User: What surface does my 85-residue minibinder cover on its target, the PTS sugar transporter subunit IIB from Bacillaceae?

Target: MKILLCCAAGMSTSIIVKKMQASAESQGKQYMIKAVDQGKAEDDIKDCDVVLLGPQIRFSLPRFQELGKQYNVPVEVINQMHYGMCNGEAILQHAESMVSKA

Starting binder: SNIAYDFYYRLQKVENNSGMSAEEIIREMEKLAKEYLKIGEEEAKEYSDDPKIVKEIEEEVKFPVGFNYEFAREEIKQRELAKNQ

Here is the predicted structure of the unmutated complex.
């Protein structure tokens, strides 16, 4: 599964990706997890299975969902508490639920 | 980490203090964030002498503290803008 995180420009999200990756690895899953700022996401959205938006850019959800429809890619906003607590397990579970809904 | 969770819960109590002005709330949140960044730095140095490990532990505090402070500050500013409209 390929997961794209789109976050506010200038925000360092390497710890979120690291914690999500650690959770996947502990479950024996090999996921590709990439974070980009929202201004650079368009090139990556077509090659991923799900898109998660950081809560600071939640107002961009309709625009990203329209892009996602073109490639049959679901887009949702990360829960603010999960993001702010660096809860990689919960964010990963959220991404997994989006694929099973599709 | 426990530091990030403790910061978050204290931050919520300050953010929701109806007895304080928006400026007082923001000032107290910033003060709290600075305190927890310092605690995180001290804990990381006590945990290890390896600079790579120290940096990793510091990031586990720096990100949640920075994000939650900035997100809460923005919410306070939005509440004030709504009052003035």
């Amino acid at each position: 599964m390929k997961i794209l995180l789109c976050c506010a420009a200038g925000m360092s999200t390497s710890i979120i990706v690291k914690k999500m990756q650690a959770s996947a690895e502990s479950q024996g899953k090999q996921y590709m997890i990439k974070a980009v700022d929202q201004g650079k996401a368009e090139d990556d959205i077509k090659d991923c299975d799900v898109v998660l938006l950081g809560p600071q850019i939640r107002f961009s959800l309709p625009r990203f969902q329209e892009l996602g429809k073109q490639y049959n890619v679901p887009v949702e906003v990360i829960n603010q508490m999960h993001y702010g607590m660096c809860n990689g397990e919960a964010i990963l579970q959220h991404a997994e639920s989006m694929v099973s809904k599709a | 980490s426990n530091i990030a969770y403790d910061f978050y819960y204290r931050l919520q109590k300050v953010e929701n203090n109806s007895g304080m002005s928006a400026e007082e709330i923001i000032r107290e949140m910033e003060k709290l964030a600075k305190e927890y960044l310092k605690i995180g730095e001290e804990e990381a140095k006590e945990y290890s002498d390896d600079p790579k490990i120290v940096k990793e532990i510091e990031e586990e505090v720096k990100f949640p503290v920075g994000f939650n402070y900035e997100f809460a500050r923005e919410e306070i500013k939005q509440r004030e803008l709504a009052k003035n409209q």

Model: It covers a largely hydrophobic patch including the target's Met11, Ile15, Ile16, Pro55, Met81, Tyr83, Met85 and Cys86, bordered by Lys19 and Arg58. The binder's third helix makes most of the contact, helped by its first. All structures and binding effects here are computed predictions, not measurements.

Edited residues are always the binder's, and the partners they touch are the target's. Each variant is built on and compared with the baseline, the best design so far.

User: Could you tell me whether E59P, F63Y and E70Q tend to improve or spoil binding?

Model: In the third helix, Phe63 rests against Met11, Ile15, Ile16, Tyr83 and Cys86, while Glu59 grazes Ile15 and Glu70 grazes Gln56. The edits tend to spoil predicted binding, and no reliable arrangement emerges. Proline may distort the helix, or the added hydroxyl may suit the greasy patch poorly.

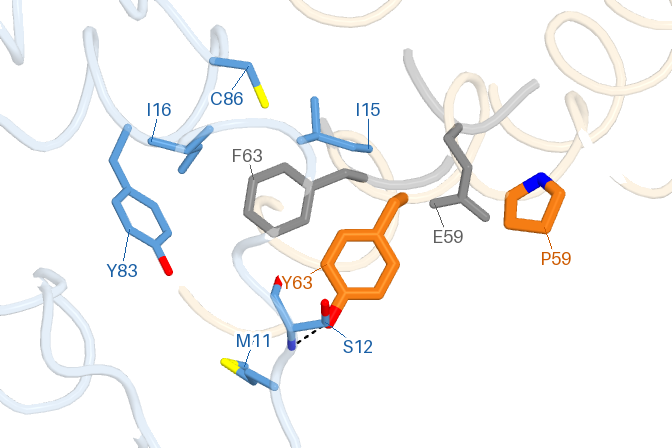
F63Y and E59P, with old side chains gray, new ones orange, and target residues including Met11, Ile15 and Tyr83 blue. The close-ups each come from a single predicted structure, whose polar contacts are dashed; the text follows the consensus of the predictions, so the two can differ.

User: What are E60D, F63L and F71N likely to do to binding?

Model: On either side of Phe63, Glu60 touches Ile15 and Lys19, and Phe71 covers Pro55, Gln56, Arg58 and Gln80. The edits likely diminish it, with the modelled placement uncertain. Smaller side chains probably leave hydrophobic surface uncovered.

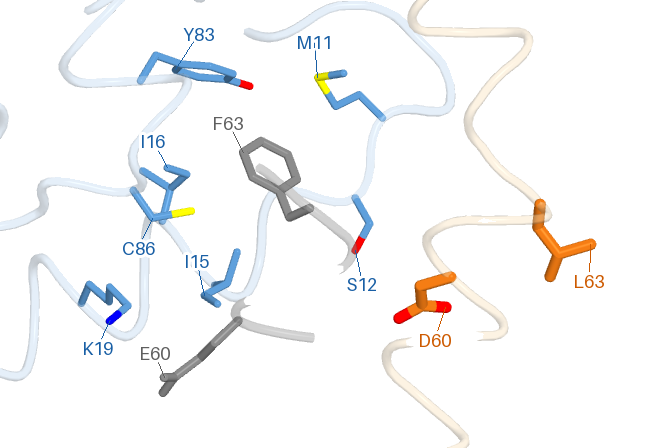
F63L and E60D overlaid on the baseline pose, near target Ile15, Lys19 and Tyr83.

User: I only have budget for variants that improve binding. Does N17D, D49S and P64K qualify?

Model: Loop residues Asn17 and Asp49 have no lasting contact, and third-helix Pro64 touches Cys86. It qualifies; predicted binding rises greatly, making this the baseline. Lys64 lies against Met85 and Cys86, and binder Tyr5 gains Met81. Replacing proline may regularize the helix while lysine's long hydrocarbon stem adds packing, though the loop edits could contribute.

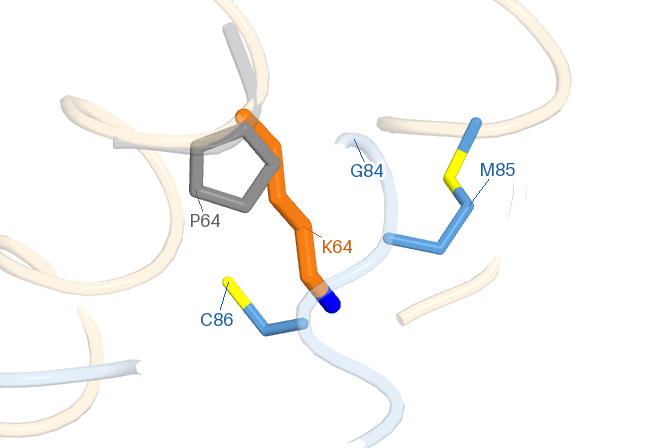
P64K beside target Gly84, Met85 and Cys86.

User: Do E56D, E60M and K64F tend to improve or spoil binding?

Model: Third-helix Glu56 brushes Lys18, Glu60 touches Ile15 and forms a salt bridge with Lys19, and Lys64 meets Met85 and Cys86. The edits are predicted to spoil it badly, leaving no dependable pose. Methionine cannot keep the salt bridge, and a rigid ring may not fit where lysine does.

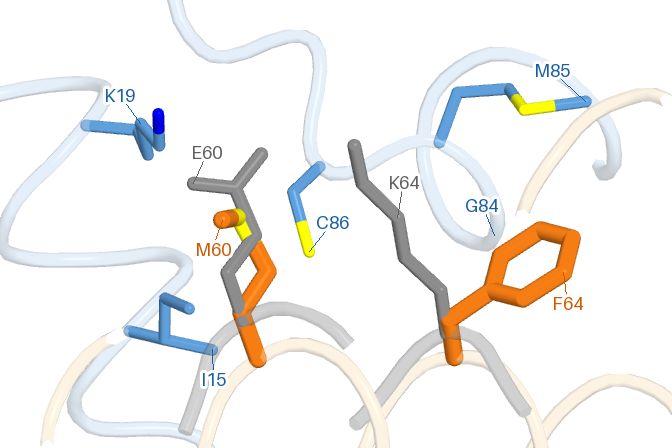
E60M and K64F with target Ile15, Lys19, Met85 and Cys86.

User: What's the likely effect of E15K, F71Y and R73K?

Model: Binder Glu15 and Arg73, in the first and third helices, lack steady partners; Phe71 covers the Pro55 patch. They likely enhance binding, by the prediction, and this becomes the baseline. Tyr71 keeps Pro55, Arg58 and Gln80, loses Gln56, and hydrogen-bonds to Arg58. A ring with a polar tip plausibly suits this edge, though its effect is not isolated.

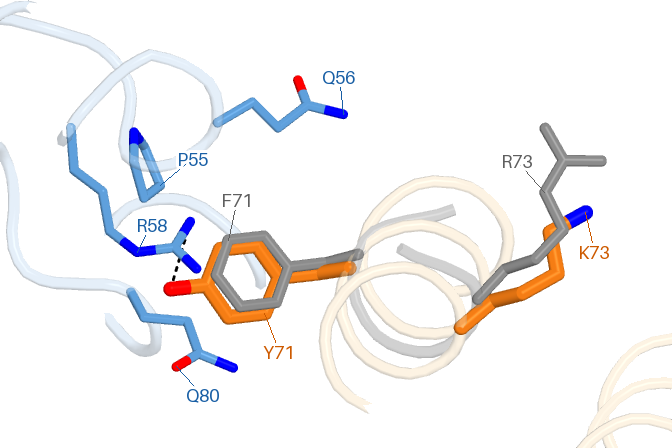
F71Y and R73K with target Pro55, Gln56, Arg58 and Gln80.

User: Does A4R, Y8W and F67P qualify for my budget?

Model: In the first helix, Ala4 grazes Met85 and Tyr8 lies on Met81 and Met85. Third-helix Phe67 spans Pro55, Gln56, Gln80, Tyr83 and Gly84. It doesn't; expected binding falls sharply, with no clear docking. Proline probably both removes a central ring and disrupts the helix, though the other edits may hurt too.

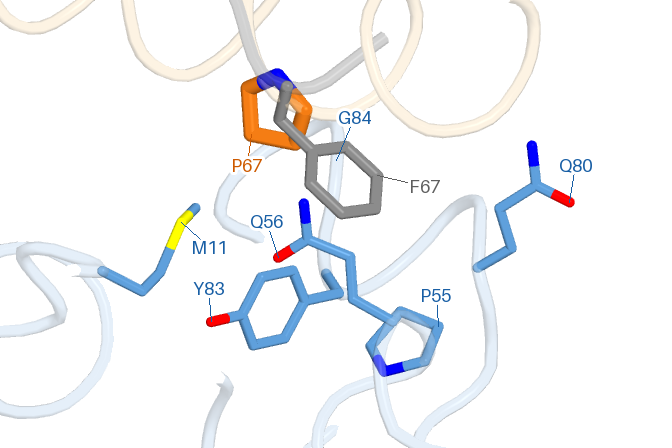
F67P overlaid on the baseline pose, near target Pro55, Gln80 and Tyr83.

User: Would E56D, N68F and Y71F tend to improve or spoil binding?

Model: Glu56 now pairs with Lys18, Asn68 hydrogen-bonds to the Gly84 backbone, and Tyr71 bonds to Arg58. The edits tend to spoil computed binding severely, and the complex is unresolved. Neither phenylalanine can make those hydrogen bonds. Earlier designs dock with Phe71, so suspicion leans toward the other edits.

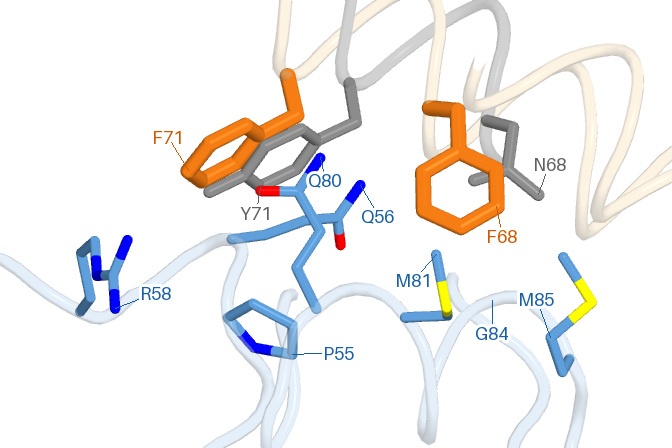
Y71F and N68F with target Arg58, Gln80 and Gly84.

User: What are A4F, E43Y and E60M likely to do?

Model: Ala4 skims Met85, second-helix Glu43 has no steady partner, and Glu60 engages Ile15 and Lys19. They are expected to diminish binding greatly. Phe4 settles against Met85, Tyr43 stays unengaged, and Met60 keeps Ile15 but loses the salt bridge. That suggests the charge pair matters more than the added packing.

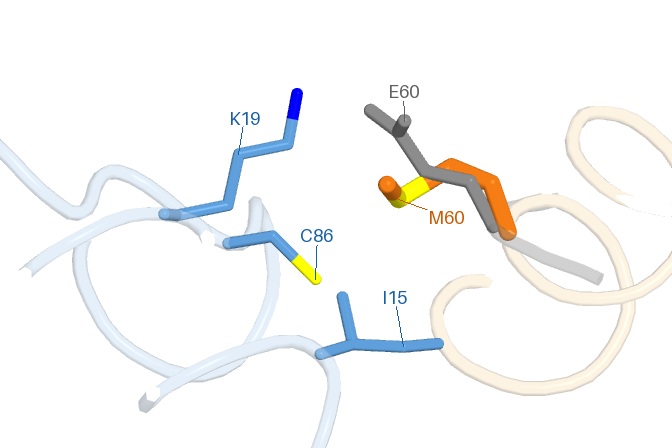
E60M near target Ile15, Lys19 and Cys86.

User: I can only fund improvements. Does A4M, Y5R and Y71W qualify?

Model: Ala4 grazes Met85, Tyr5 covers Met81 and Met85, and Tyr71 bonds to Arg58. It doesn't; predicted binding goes down. Met4 and Arg5 only brush Met85, and Trp71 keeps the packing without the hydrogen bond. Binder Asn68 gains packing against Gly84, apparently too little to offset the losses.

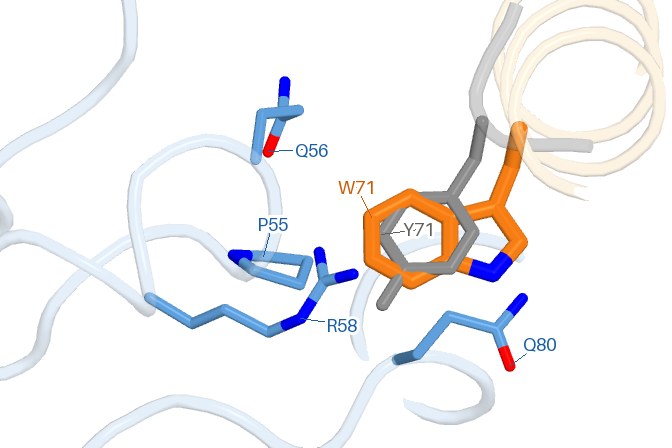
Y71W with target Pro55, Arg58 and Gln80.

User: Do E56A, F63Y and K64P tend to help or spoil binding?

Model: Glu56 pairs with Lys18, Phe63 fills the patch around Ile15, and Lys64 meets Met85 and Cys86. The edits tend to spoil modelled binding badly, with no trustworthy placement. A lost salt bridge, a buried hydroxyl and proline's return to the helix could each contribute.

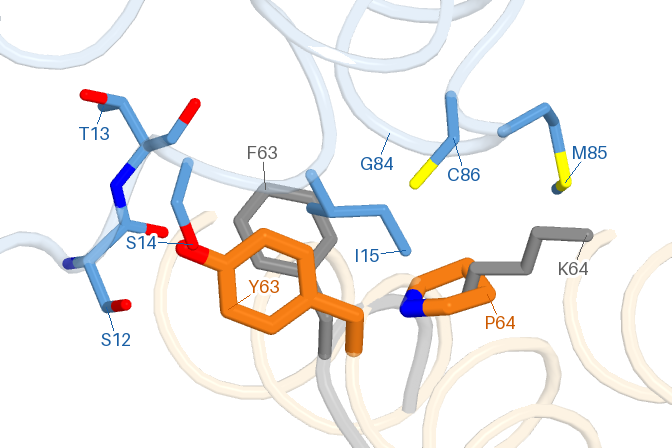
F63Y and K64P overlaid on the baseline pose, near target Ile15, Met85 and Cys86.

User: What are Y5W, Y8K and E56K likely to do to binding?

Model: Both tyrosines cover Met81 and Met85, and Glu56 pairs with Lys18. A steep drop is predicted, without a settled pose. Methionines pack well against aromatic rings, which Lys8 lacks, and Lys56 may repel the target's Lys18.

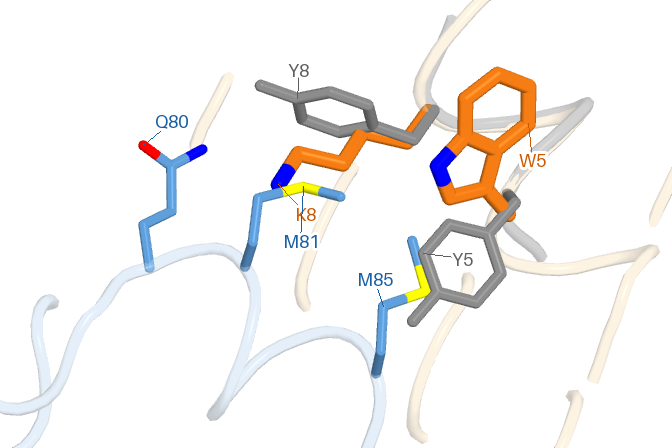
Y5W and Y8K overlaid on the baseline pose, near target Gln80, Met81 and Met85.

User: Does Y8D, E60N and Y71M earn a place in my budget?

Model: Tyr8 touches those methionines, Glu60 holds Ile15 and Lys19, and Tyr71 meets Pro55, Arg58 and Gln80. It doesn't; computed binding goes far down, and the binder cannot be placed reliably. Removing two rings and a charge probably weakens several anchors together.

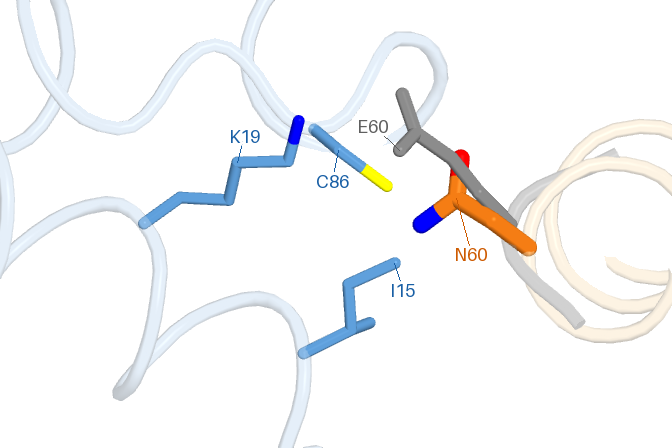
E60N overlaid on the baseline pose, near target Ile15, Lys19 and Cys86.

User: Could you tell me whether A4W, F63W and Y71D improve or spoil binding?

Model: Ala4 skims Met85, Phe63 sits among Met11, Ile15 and Tyr83, and Tyr71 lies against Pro55 and Arg58. The edits are expected to spoil it severely, leaving the new contacts uncertain. Tryptophan may be too bulky at position 63, and aspartate, despite the nearby arginine, cannot replace a ring's packing.

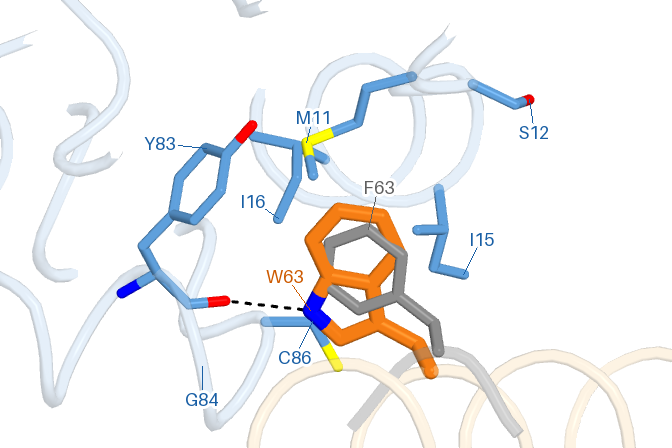
F63W among target Met11, Ile15, Ile16 and Tyr83.

User: What's likely with A4L, F63L and Y71N?

Model: Again, Ala4 is at the fringe by Met85, while Phe63 and Tyr71 cover the Ile15 and Pro55 patches. Predicted binding diminishes greatly, with no convincing arrangement. Leucine, tyrosine and tryptophan at position 63 all appear in losing variants, hinting that phenylalanine's shape matters, though none is tested alone.

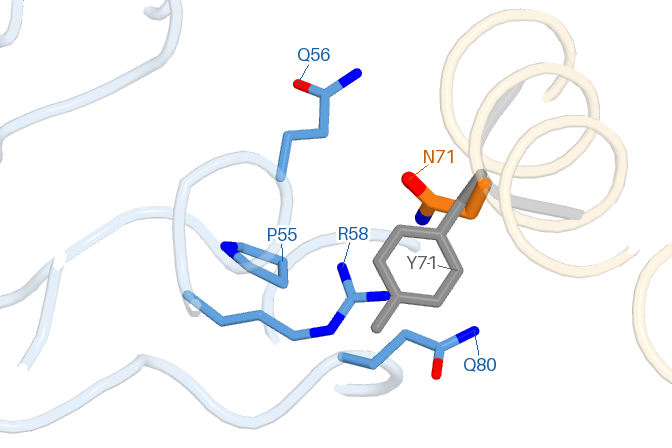
Y71N overlaid on the baseline pose, near target Pro55, Arg58 and Gln80.

User: With budget only for gains, does I3L, E74D and K83A qualify?

Model: The binder's Ile3, in the first helix, and Glu74 and Lys83, in the third, have no lasting contacts. It qualifies; predicted binding goes up, and this becomes the baseline. Asp74 forms a salt bridge with Arg58, and binder Gln78 gains contact with Phe59, while Leu3 and Ala83 remain unengaged. The shorter acid may position its charge better, though the edits share the credit.

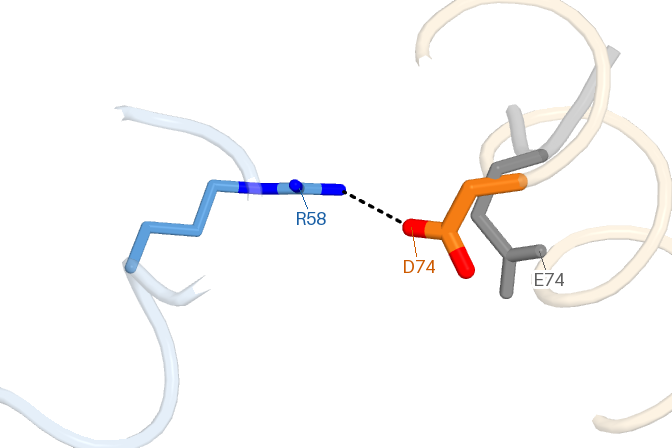
E74D beside target Arg58.

User: Do K15L, S49D and K64Q tend to improve or spoil binding?

Model: Binder Lys15 and Ser49 lack steady partners, while Lys64 rests on Met85 and Cys86. The edits tend to spoil predicted binding badly, with no secure pose. Glutamine suits helices, so lysine may offer more than proline's absence. But position 49 also reverts to aspartate, and contacts alone cannot settle the cause.

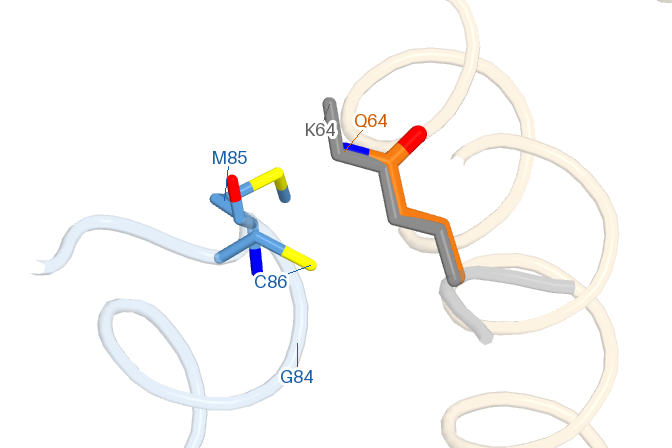
K64Q beside target Gly84, Met85 and Cys86.

User: Which design comes out best overall?

Model: The one carrying N17D, D49S and P64K, then E15K, F71Y and R73K, then I3L, E74D and K83A. It is predicted to bind far better than the start, with a confidently modelled interface.

Final binder: SNLAYDFYYRLQKVKNDSGMSAEEIIREMEKLAKEYLKIGEEEAKEYSSDPKIVKEIEEEVKFKVGFNYEYAKDEIKQRELAANQ

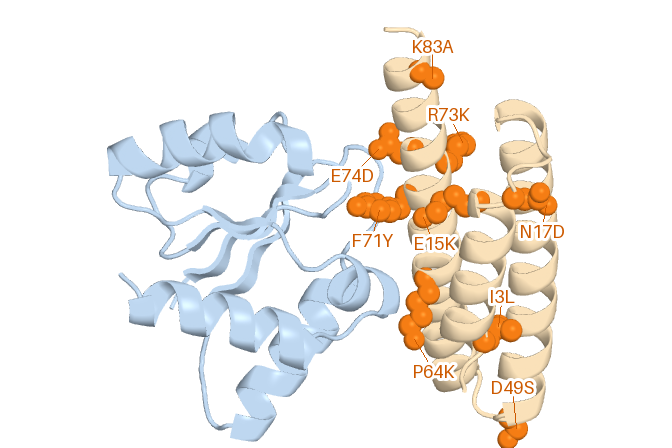
The whole final complex, target pale blue and binder pale orange, with side chains that differ from the start as orange spheres.

User: What does this target want from a binder?

Model: The predictions favor an unbroken helix with an aromatic center: the binder's Phe63 against the target's Met11, Ile15 and Ile16, Phe67 against Pro55 and Tyr83, and Tyr71 against Pro55, Arg58 and Gln80. Tyr71's hydrogen bond is absent from the final model, so its ring is the steadier feature. From the first helix, Tyr5 and Tyr8 cover the target's Met81 and Met85, with small Ala4 alongside.

Around that center they favor acids, Glu60 and Asp74, facing the target's Lys19 and Arg58. The binder's flexible Lys64 lies over Met85 and Cys86, its Asn68 amide bonds to the Gly84 backbone, and its Gln78 reaches Phe59.

They disfavor proline in the binding helix, resizing Phe63, trading interface rings for small or charged side chains, and giving up salt bridges or hydrogen bonds for hydrophobic bulk. Because every variant combines edits, each preference remains an inference.